# Fitting a nanobody to an ArsR-type helix-turn-helix protein

How can a binder cover a surface that mixes acids, bases and hydrophobic groups without stranding a charge away from water? That is the problem posed by this largely helical site on an HTH ArsR-type domain-containing protein from a candidate-phylum bacterium.

Target sequence: MNNLQLHEQYLKVLASKKRLHILLYLRRNKLATVNELADAIDLKKQATSKHLRILRLAKIVKPNKKGLFVKYRLALPQEKMVRQVLSVIQ

Starting nanobody: QVQLVESGGGLVQAGGSLRLSCAASGSIHNILREGWYRQAPGKERELVAAISVFDDIKYADSVKGRFTISRDNAKNTVYLQMNSLKPEDTAVYYCNFRQRNRNYPGGSVITYWGKGTPVTVSS

Predicted complex (target, then binder):
């Protein structure tokens, strides 16, 4: 995948108000379950999980099992384009 | 624990207005979503309006254009301005807070309900 194709892929993933809100929430709170995120972005759990899958497949977020529940966090190291976008939208 | 106290309900004529308030007290932290629900006798409790931590607002179709949700984060209070009231708006109105569960194991969200404030709209 060339550099422009990779940039396009990240831009497509980030082109969602709901996904940007998930990323902002995770930056502020570090870890969150699907239920927390669903309430924060005002979506049902299933729809929120679909957004998280998109972010996870792009390696922007990572699942982390804590006891009986899966909590998500921002991936580290984070891609430069994602870091730049998050710094601008705060 | 969080306690919710609704106020501002009562009897009003059709076409009138009421402003509901819901004040939250106690262990308030990462509030995720605040809202108003209503329940008429013999019916299921239904969402009226909600506002998320990111200020995204949702209304039931039956109240759009007539009701406005707002909040004051400094006072931990959510409001519902109800204009152009109709007899079908008669219900007990409940406020609802959802916040992050700081108790780790499984609970990620805690839901709190107020005791309700009755609203009667006469024709």
């Amino acid at each position: 995948m060339n550099n422009l194709q990779l940039h396009e892929q990240y831009l497509k993933v980030l082109a969602s108000k709901k996904r940007l809100h998930i990323l902002l929430y995770l930056r502020r709170n570090k870890l969150a379950t699907v239920n927390e995120l669903a309430d924060a972005i005002d979506l049902k759990k299933q729809a929120t999980s679909k957004h998280l899958r998109i972010l996870r497949l792009a390696k922007i977020v990572k699942p982390n099992k804590k006891g009986l529940f899966v909590k998500y966090r921002l991936a580290l190291p984070q891609e430069k384009m994602v870091r730049q976008v998050l710094s601008v939208i705060q | 624990q969080v306690q919710l106290v609704e106020s501002g309900g009562g009897l009003v004529q059709a076409g009138g207005s009421l402003r509901l308030s819901c004040a939250a007290s106690g262990s308030i932290h990462n509030i995720l979503r605040e809202g108003w629900y209503r329940q008429a006798p013999g019916k299921e409790r239904e969402l009226v309006a909600a506002i998320s931590v990111f200020d995204d607002i949702k209304y039931a179709d039956s109240v759009k254009g007539r009701f406005t949700i707002s909040r004051d984060n400094a006072k931990n209070t959510v409001y519902l301005q109800m204009n152009s009231l109709k007899p079908e708006d008669t219900a007990v109105y409940y406020c609802n807070f959802r916040q992050r569960n700081r108790n780790y194991p499984g609970g990620s969200v805690i839901t709190y309900w107020g005791k309700g404030t009755p609203v009667t709209v006469s024709s």

Residues are numbered sequentially along each chain, without an antibody numbering scheme. Every structure here is predicted, and every binding verdict is computed from those structures rather than measured. Each candidate adds one mutation to the running best, initially the starting nanobody.

## R100I

In the binder's CDR3, R100 forms a salt bridge with target E36 and hydrogen-bonds to N29 and the L31 backbone. Is R100I predicted to enhance affinity, reduce it or be neutral?

Neutral, so the running best stays. Isoleucine keeps only the packing against E36, and a few contacts elsewhere lapse. Arginine's polar bonds apparently add little net benefit here.

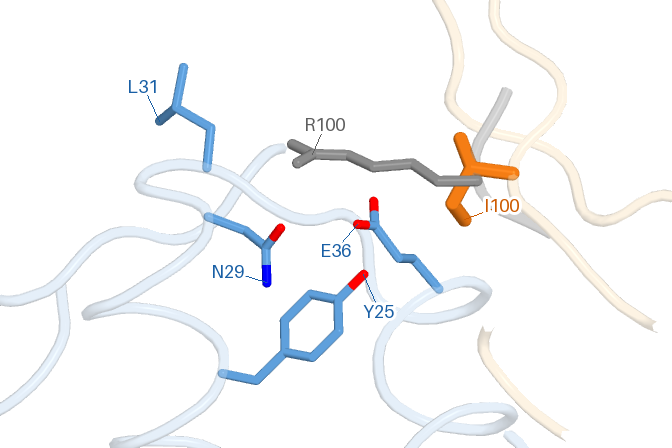
R100I beside target Y25, N29, L31 and E36, with the old side chain gray, the new one orange and target residues blue. Throughout, dashed lines are the polar contacts of just the one model drawn; a bond that most other predictions lack is treated as absent in the text.

## S108K

Also in CDR3, S108 hydrogen-bonds to target T33 and rests against T33 and E36. How would S108K change the interaction?

It is predicted to weaken it. The candidate has no reliable docked arrangement. Despite the nearby acid, lysine may be too long for this spot.

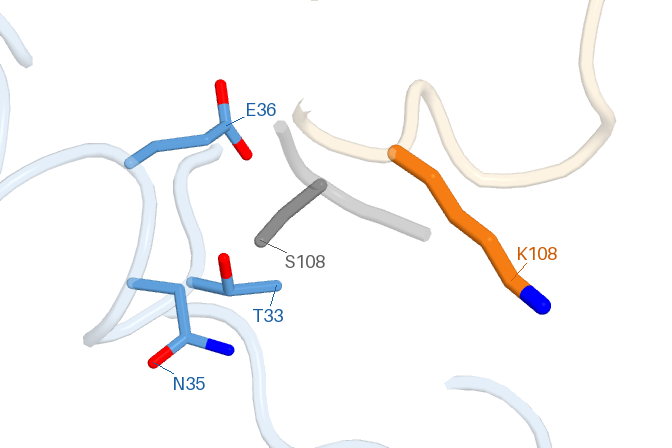
S108K overlaid on the earlier pose, with target T33, N35 and E36.

## F54Q

F54, in CDR2, nestles among target H21, L24, Y25, A40 and I41. Before F54Q goes on an order sheet, does it hurt binding?

Yes, predicted binding suffers. No convincing complex emerges, probably because a flexible amide cannot replace a flat ring on this mostly nonpolar patch.

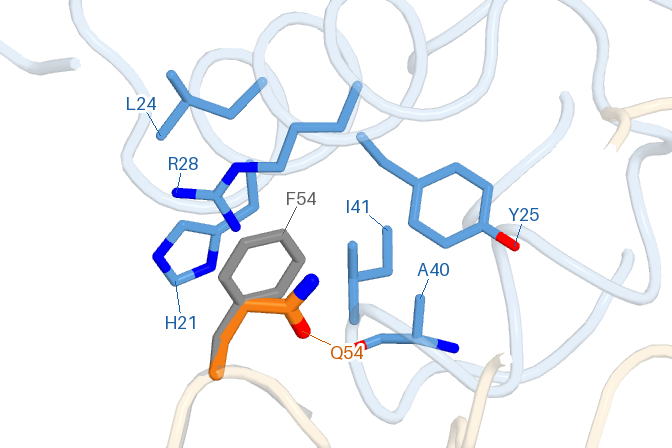
F54Q overlaid on the earlier pose, with target H21, L24, Y25, R28, A40 and I41.

## V109Y

V109, in CDR3, lies against target N35 and E36. How does V109Y stack up against the running best?

Behind it in predicted binding. The nanobody's placement becomes uncertain, suggesting that a ring fits poorly where compact valine sits.

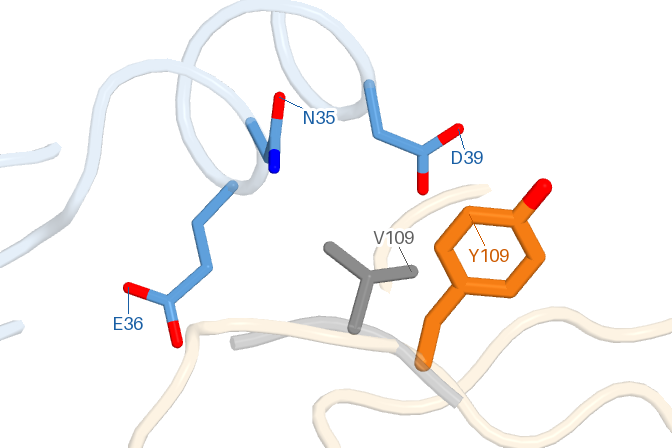
V109Y near target N35, E36 and D39.

## K58Y

K58, in CDR2, forms a salt bridge with target D42. Is it true that K58Y would leave binding unaffected?

No, binding is expected to drop. The model settles on no dependable pose. Tyrosine lacks a positive charge, which D42 likely favors.

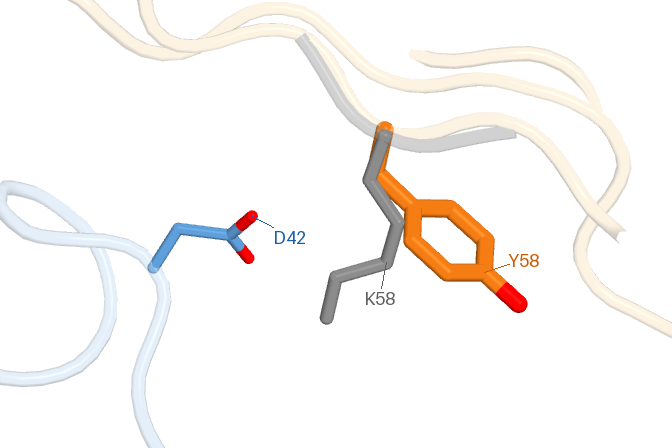
K58Y overlaid on the earlier pose, with target D42.

## L32K

L32, in CDR1, sits against target Y25, E36, D39 and A40. Is L32K affinity-enhancing, affinity-reducing or neutral?

Affinity-reducing, by prediction, and the docking is uncertain. Two acids are close, but lysine may be too long to pair with them without partly burying its charge.

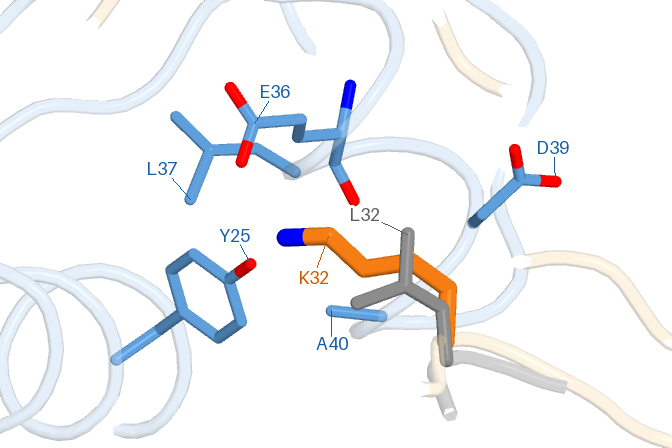
L32K overlaid on the earlier pose, with target Y25, E36, L37, D39 and A40.

## K58R

The binder's K58 has one partner, target D42, held by a salt bridge. How would K58R change the interaction?

It is predicted to strengthen it greatly, and this candidate becomes the running best. Arginine keeps the salt bridge, packs against D42 and hydrogen-bonds to its backbone, while binder P105 reaches target F69. The broad guanidinium group plausibly engages side chain and backbone together more easily than lysine's tip can.

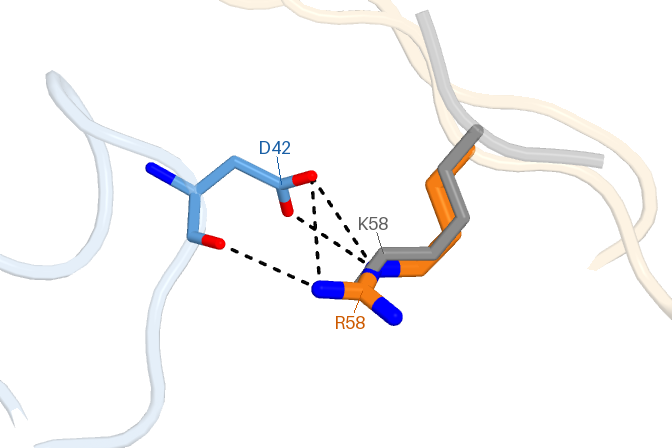
K58R beside target D42.

## S108D

With K58R in place, binder S108 no longer touches the target consistently. Would ordering S108D mean giving up some binding?

No, it is predicted to help, and the running best now carries K58R and S108D. Aspartate hydrogen-bonds to target T33 and N35 and packs against both and F69. Binder L32 gains contact with target E36, while P105 leaves F69. A short hydrogen-bond acceptor seems to suit this spot in a way lysine does not.

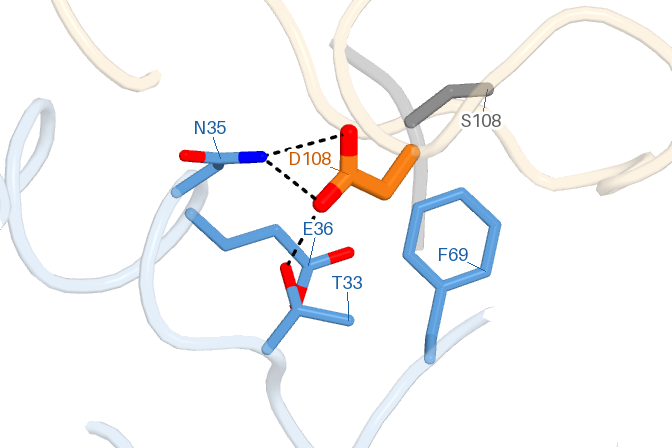
S108D with target T33, N35, E36 and F69.

## F54T

The binder's F54 still covers target H21, L24, Y25, A40 and I41. How does F54T compare with the running best?

Far behind it in predicted binding, with no trustworthy pose. Threonine is probably too small to span the patch.

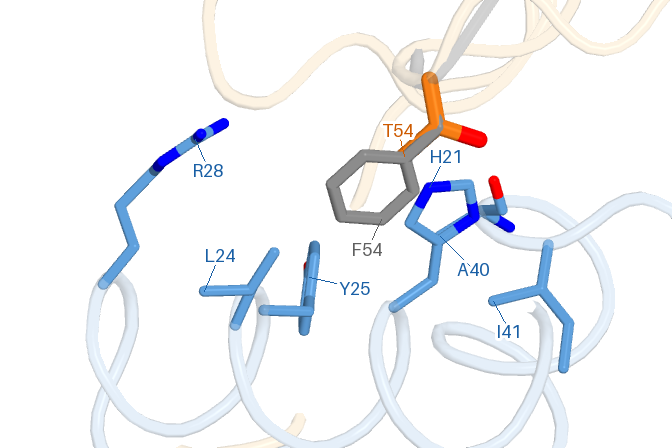
F54T overlaid on the earlier pose, with target H21, L24, Y25, R28, A40 and I41.

## F54M

F54M puts a flexible, nonpolar chain where the binder's ring meets that same patch. Would binding be unaffected?

No, predicted binding falls steeply, and the complex is again poorly defined. Taken with glutamine and threonine, this suggests that the ring's shape matters as well as its hydrophobicity.

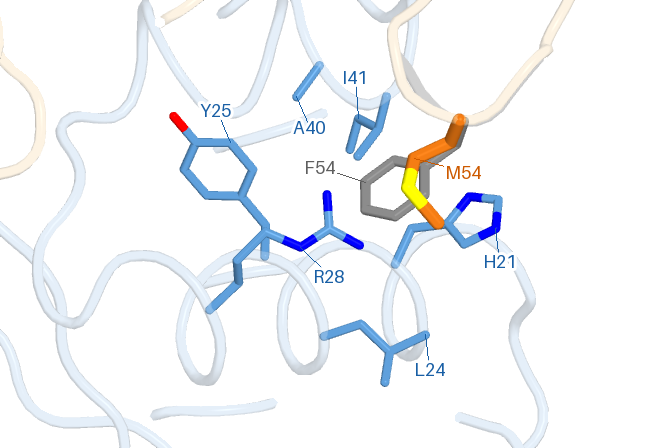
F54M overlaid on the earlier pose, with target H21, L24, Y25, R28, A40 and I41.

## L32Y

Binder L32 now touches target Y25, E36 and D39. Does L32Y raise affinity, lower it or leave it alone?

It sharply lowers predicted affinity. No credible binding arrangement appears. Tyrosine, like lysine, reaches farther than leucine and may overfill the space.

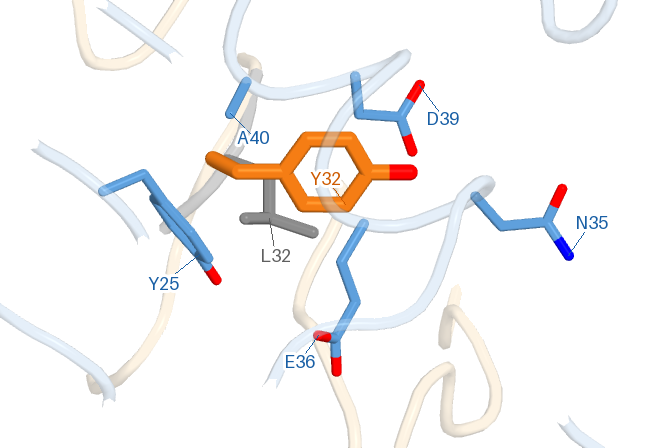
L32Y overlaid on the earlier pose, with target Y25, N35, E36, D39 and A40.

## S52D

S52, in CDR2, hydrogen-bonds to the backbone of target A40. What would S52D do to the interaction?

It is expected to weaken it severely, and the pose becomes unreliable. A likely cause is that aspartate cannot donate a hydrogen bond as serine does, and brings negative charge near target D39 and D42.

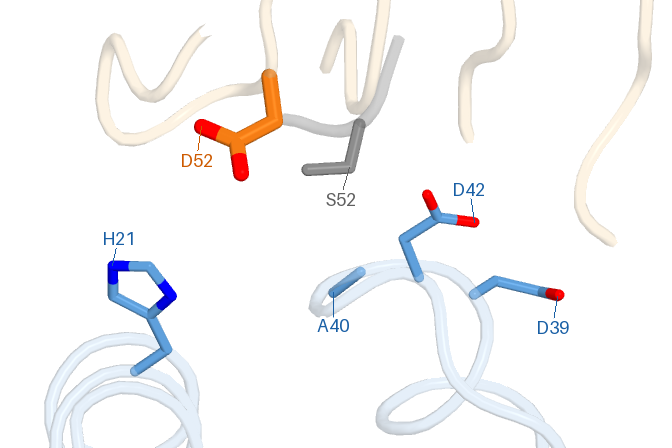
S52D near target H21, D39, A40 and D42.

## L32N

L32N swaps the binder's leucine, resting on target Y25, E36 and D39, for an amide. Before ordering it, should we expect binding to suffer?

No, it is predicted to be essentially neutral, and the running best keeps leucine. Asparagine hydrogen-bonds to target Y25, D39 and the E36 backbone. Other contacts shift, with binder S52 and V53 losing their hold on target A40, so gains and losses may cancel. Asparagine is close to leucine in size, which seems to matter more here than polarity.

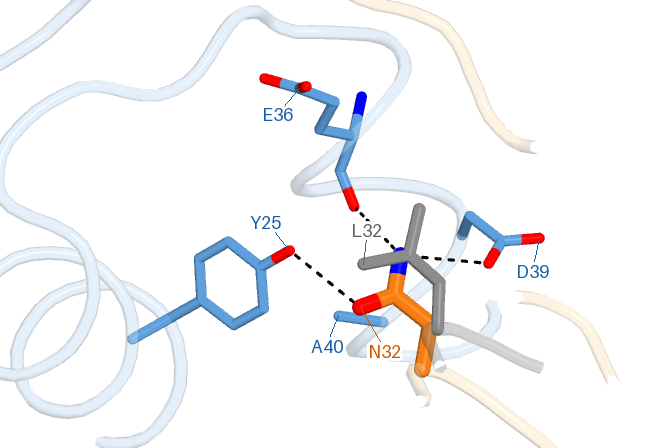
L32N with target Y25, E36, D39 and A40.

## V53P

V53, in CDR2, leans on target A40. Where does V53P stand against the running best?

Far behind on predicted binding, without a well-defined complex. Proline restricts the backbone and may distort the loop carrying binder S52 and F54.

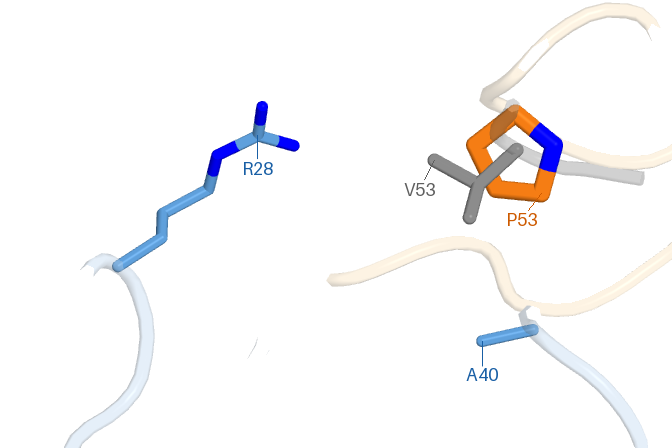
V53P overlaid on the earlier pose, with target R28 and A40.

## V109F

Binder V109 still meets target N35 and E36. Is it true that V109F makes no difference to binding?

No, a large drop is predicted. Phenylalanine finds no lasting contact. Although binder R100 and P105 gain some packing, N30 loses its bond to target N29, and L32 leaves target E36 and D39. As with tyrosine, the ring appears too bulky.

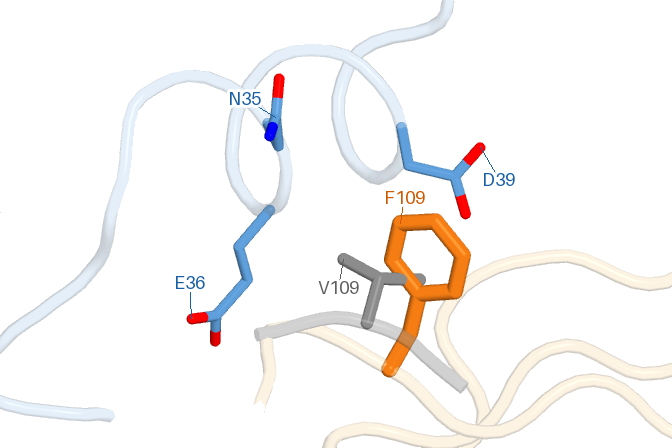
V109F near target N35, E36 and D39.

## R33H

R33, in CDR1, lies along target D39 and forms a salt bridge with D42. Would you class R33H as enhancing, reducing or neutral?

Strongly reducing for predicted affinity. Histidine touches both acids and hydrogen-bonds to D42, but the salt bridge is gone. Binder R58 also loses its bond to the D42 backbone, and D108 leaves target F69. A short, mostly uncharged ring is probably a poor partner for this acidic pair.

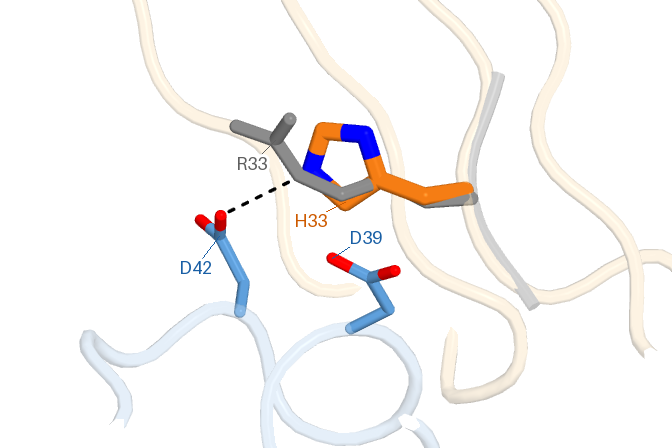
R33H with target D39 and D42.

## D56Y

D56, in CDR2, forms salt bridges with target K17 and K18. How would D56Y alter the interaction?

It is predicted to make it much stronger, giving a new running best. Tyrosine packs against target K17, K18, H21, I41 and D42 and hydrogen-bonds to H21. Binder S52 gains packing on target A40, while F54 gives up I41. Broad coverage probably outweighs salt bridges that must compete with water.

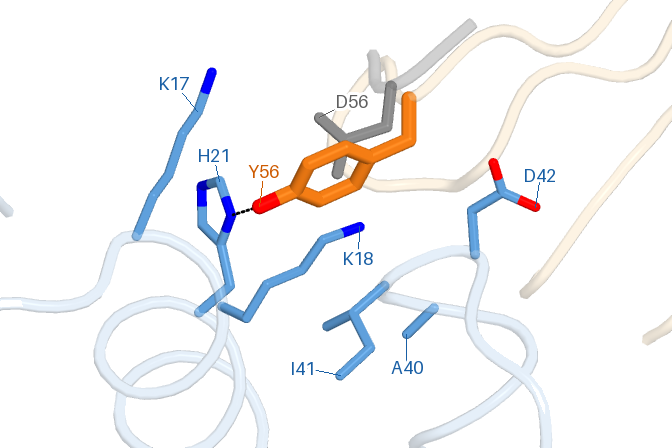
D56Y with target K17, K18, H21, A40, I41 and D42.

## What this target wants

The best design overall combines D56Y, K58R and S108D. It has a confidently modelled interface and is predicted to bind far better than the starting nanobody.

Final sequence: QVQLVESGGGLVQAGGSLRLSCAASGSIHNILREGWYRQAPGKERELVAAISVFDYIRYADSVKGRFTISRDNAKNTVYLQMNSLKPEDTAVYYCNFRQRNRNYPGGDVITYWGKGTPVTVSS

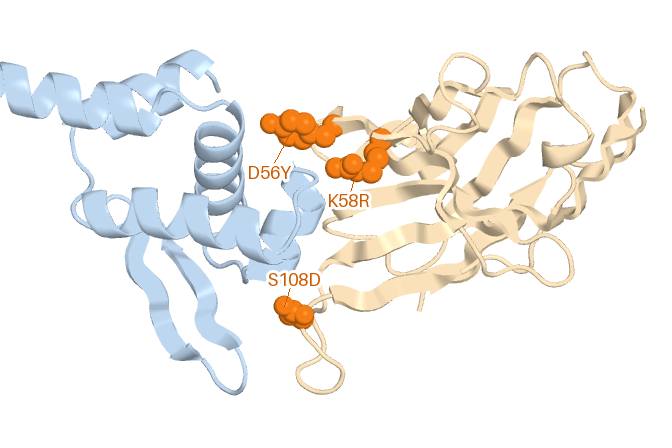
The final complex, with the target pale blue, the binder pale orange and the mutated side chains as orange spheres.

The predictions favor two aromatic residues in the binder's CDR2: F54 over target H21, Y25 and A40, and Y56 reaching K17, K18 and I41. They favor arginines at binder positions 33 and 58, both paired with target D42. Binder R98 pairs with target D39 but is untested, while the charge of R100 appears dispensable in the starting design.

Elsewhere they favor compact side chains on the binder: aspartate at 108 for target T33 and N35, leucine or asparagine at 32, serine at 52, and valine at 53 and 109. They argue against losing the ring at 54 or the positive charge at 33 or 58, and against adding long or bulky residues at 32, lysine at 108, rings at 109, an acid at 52 or proline at 53.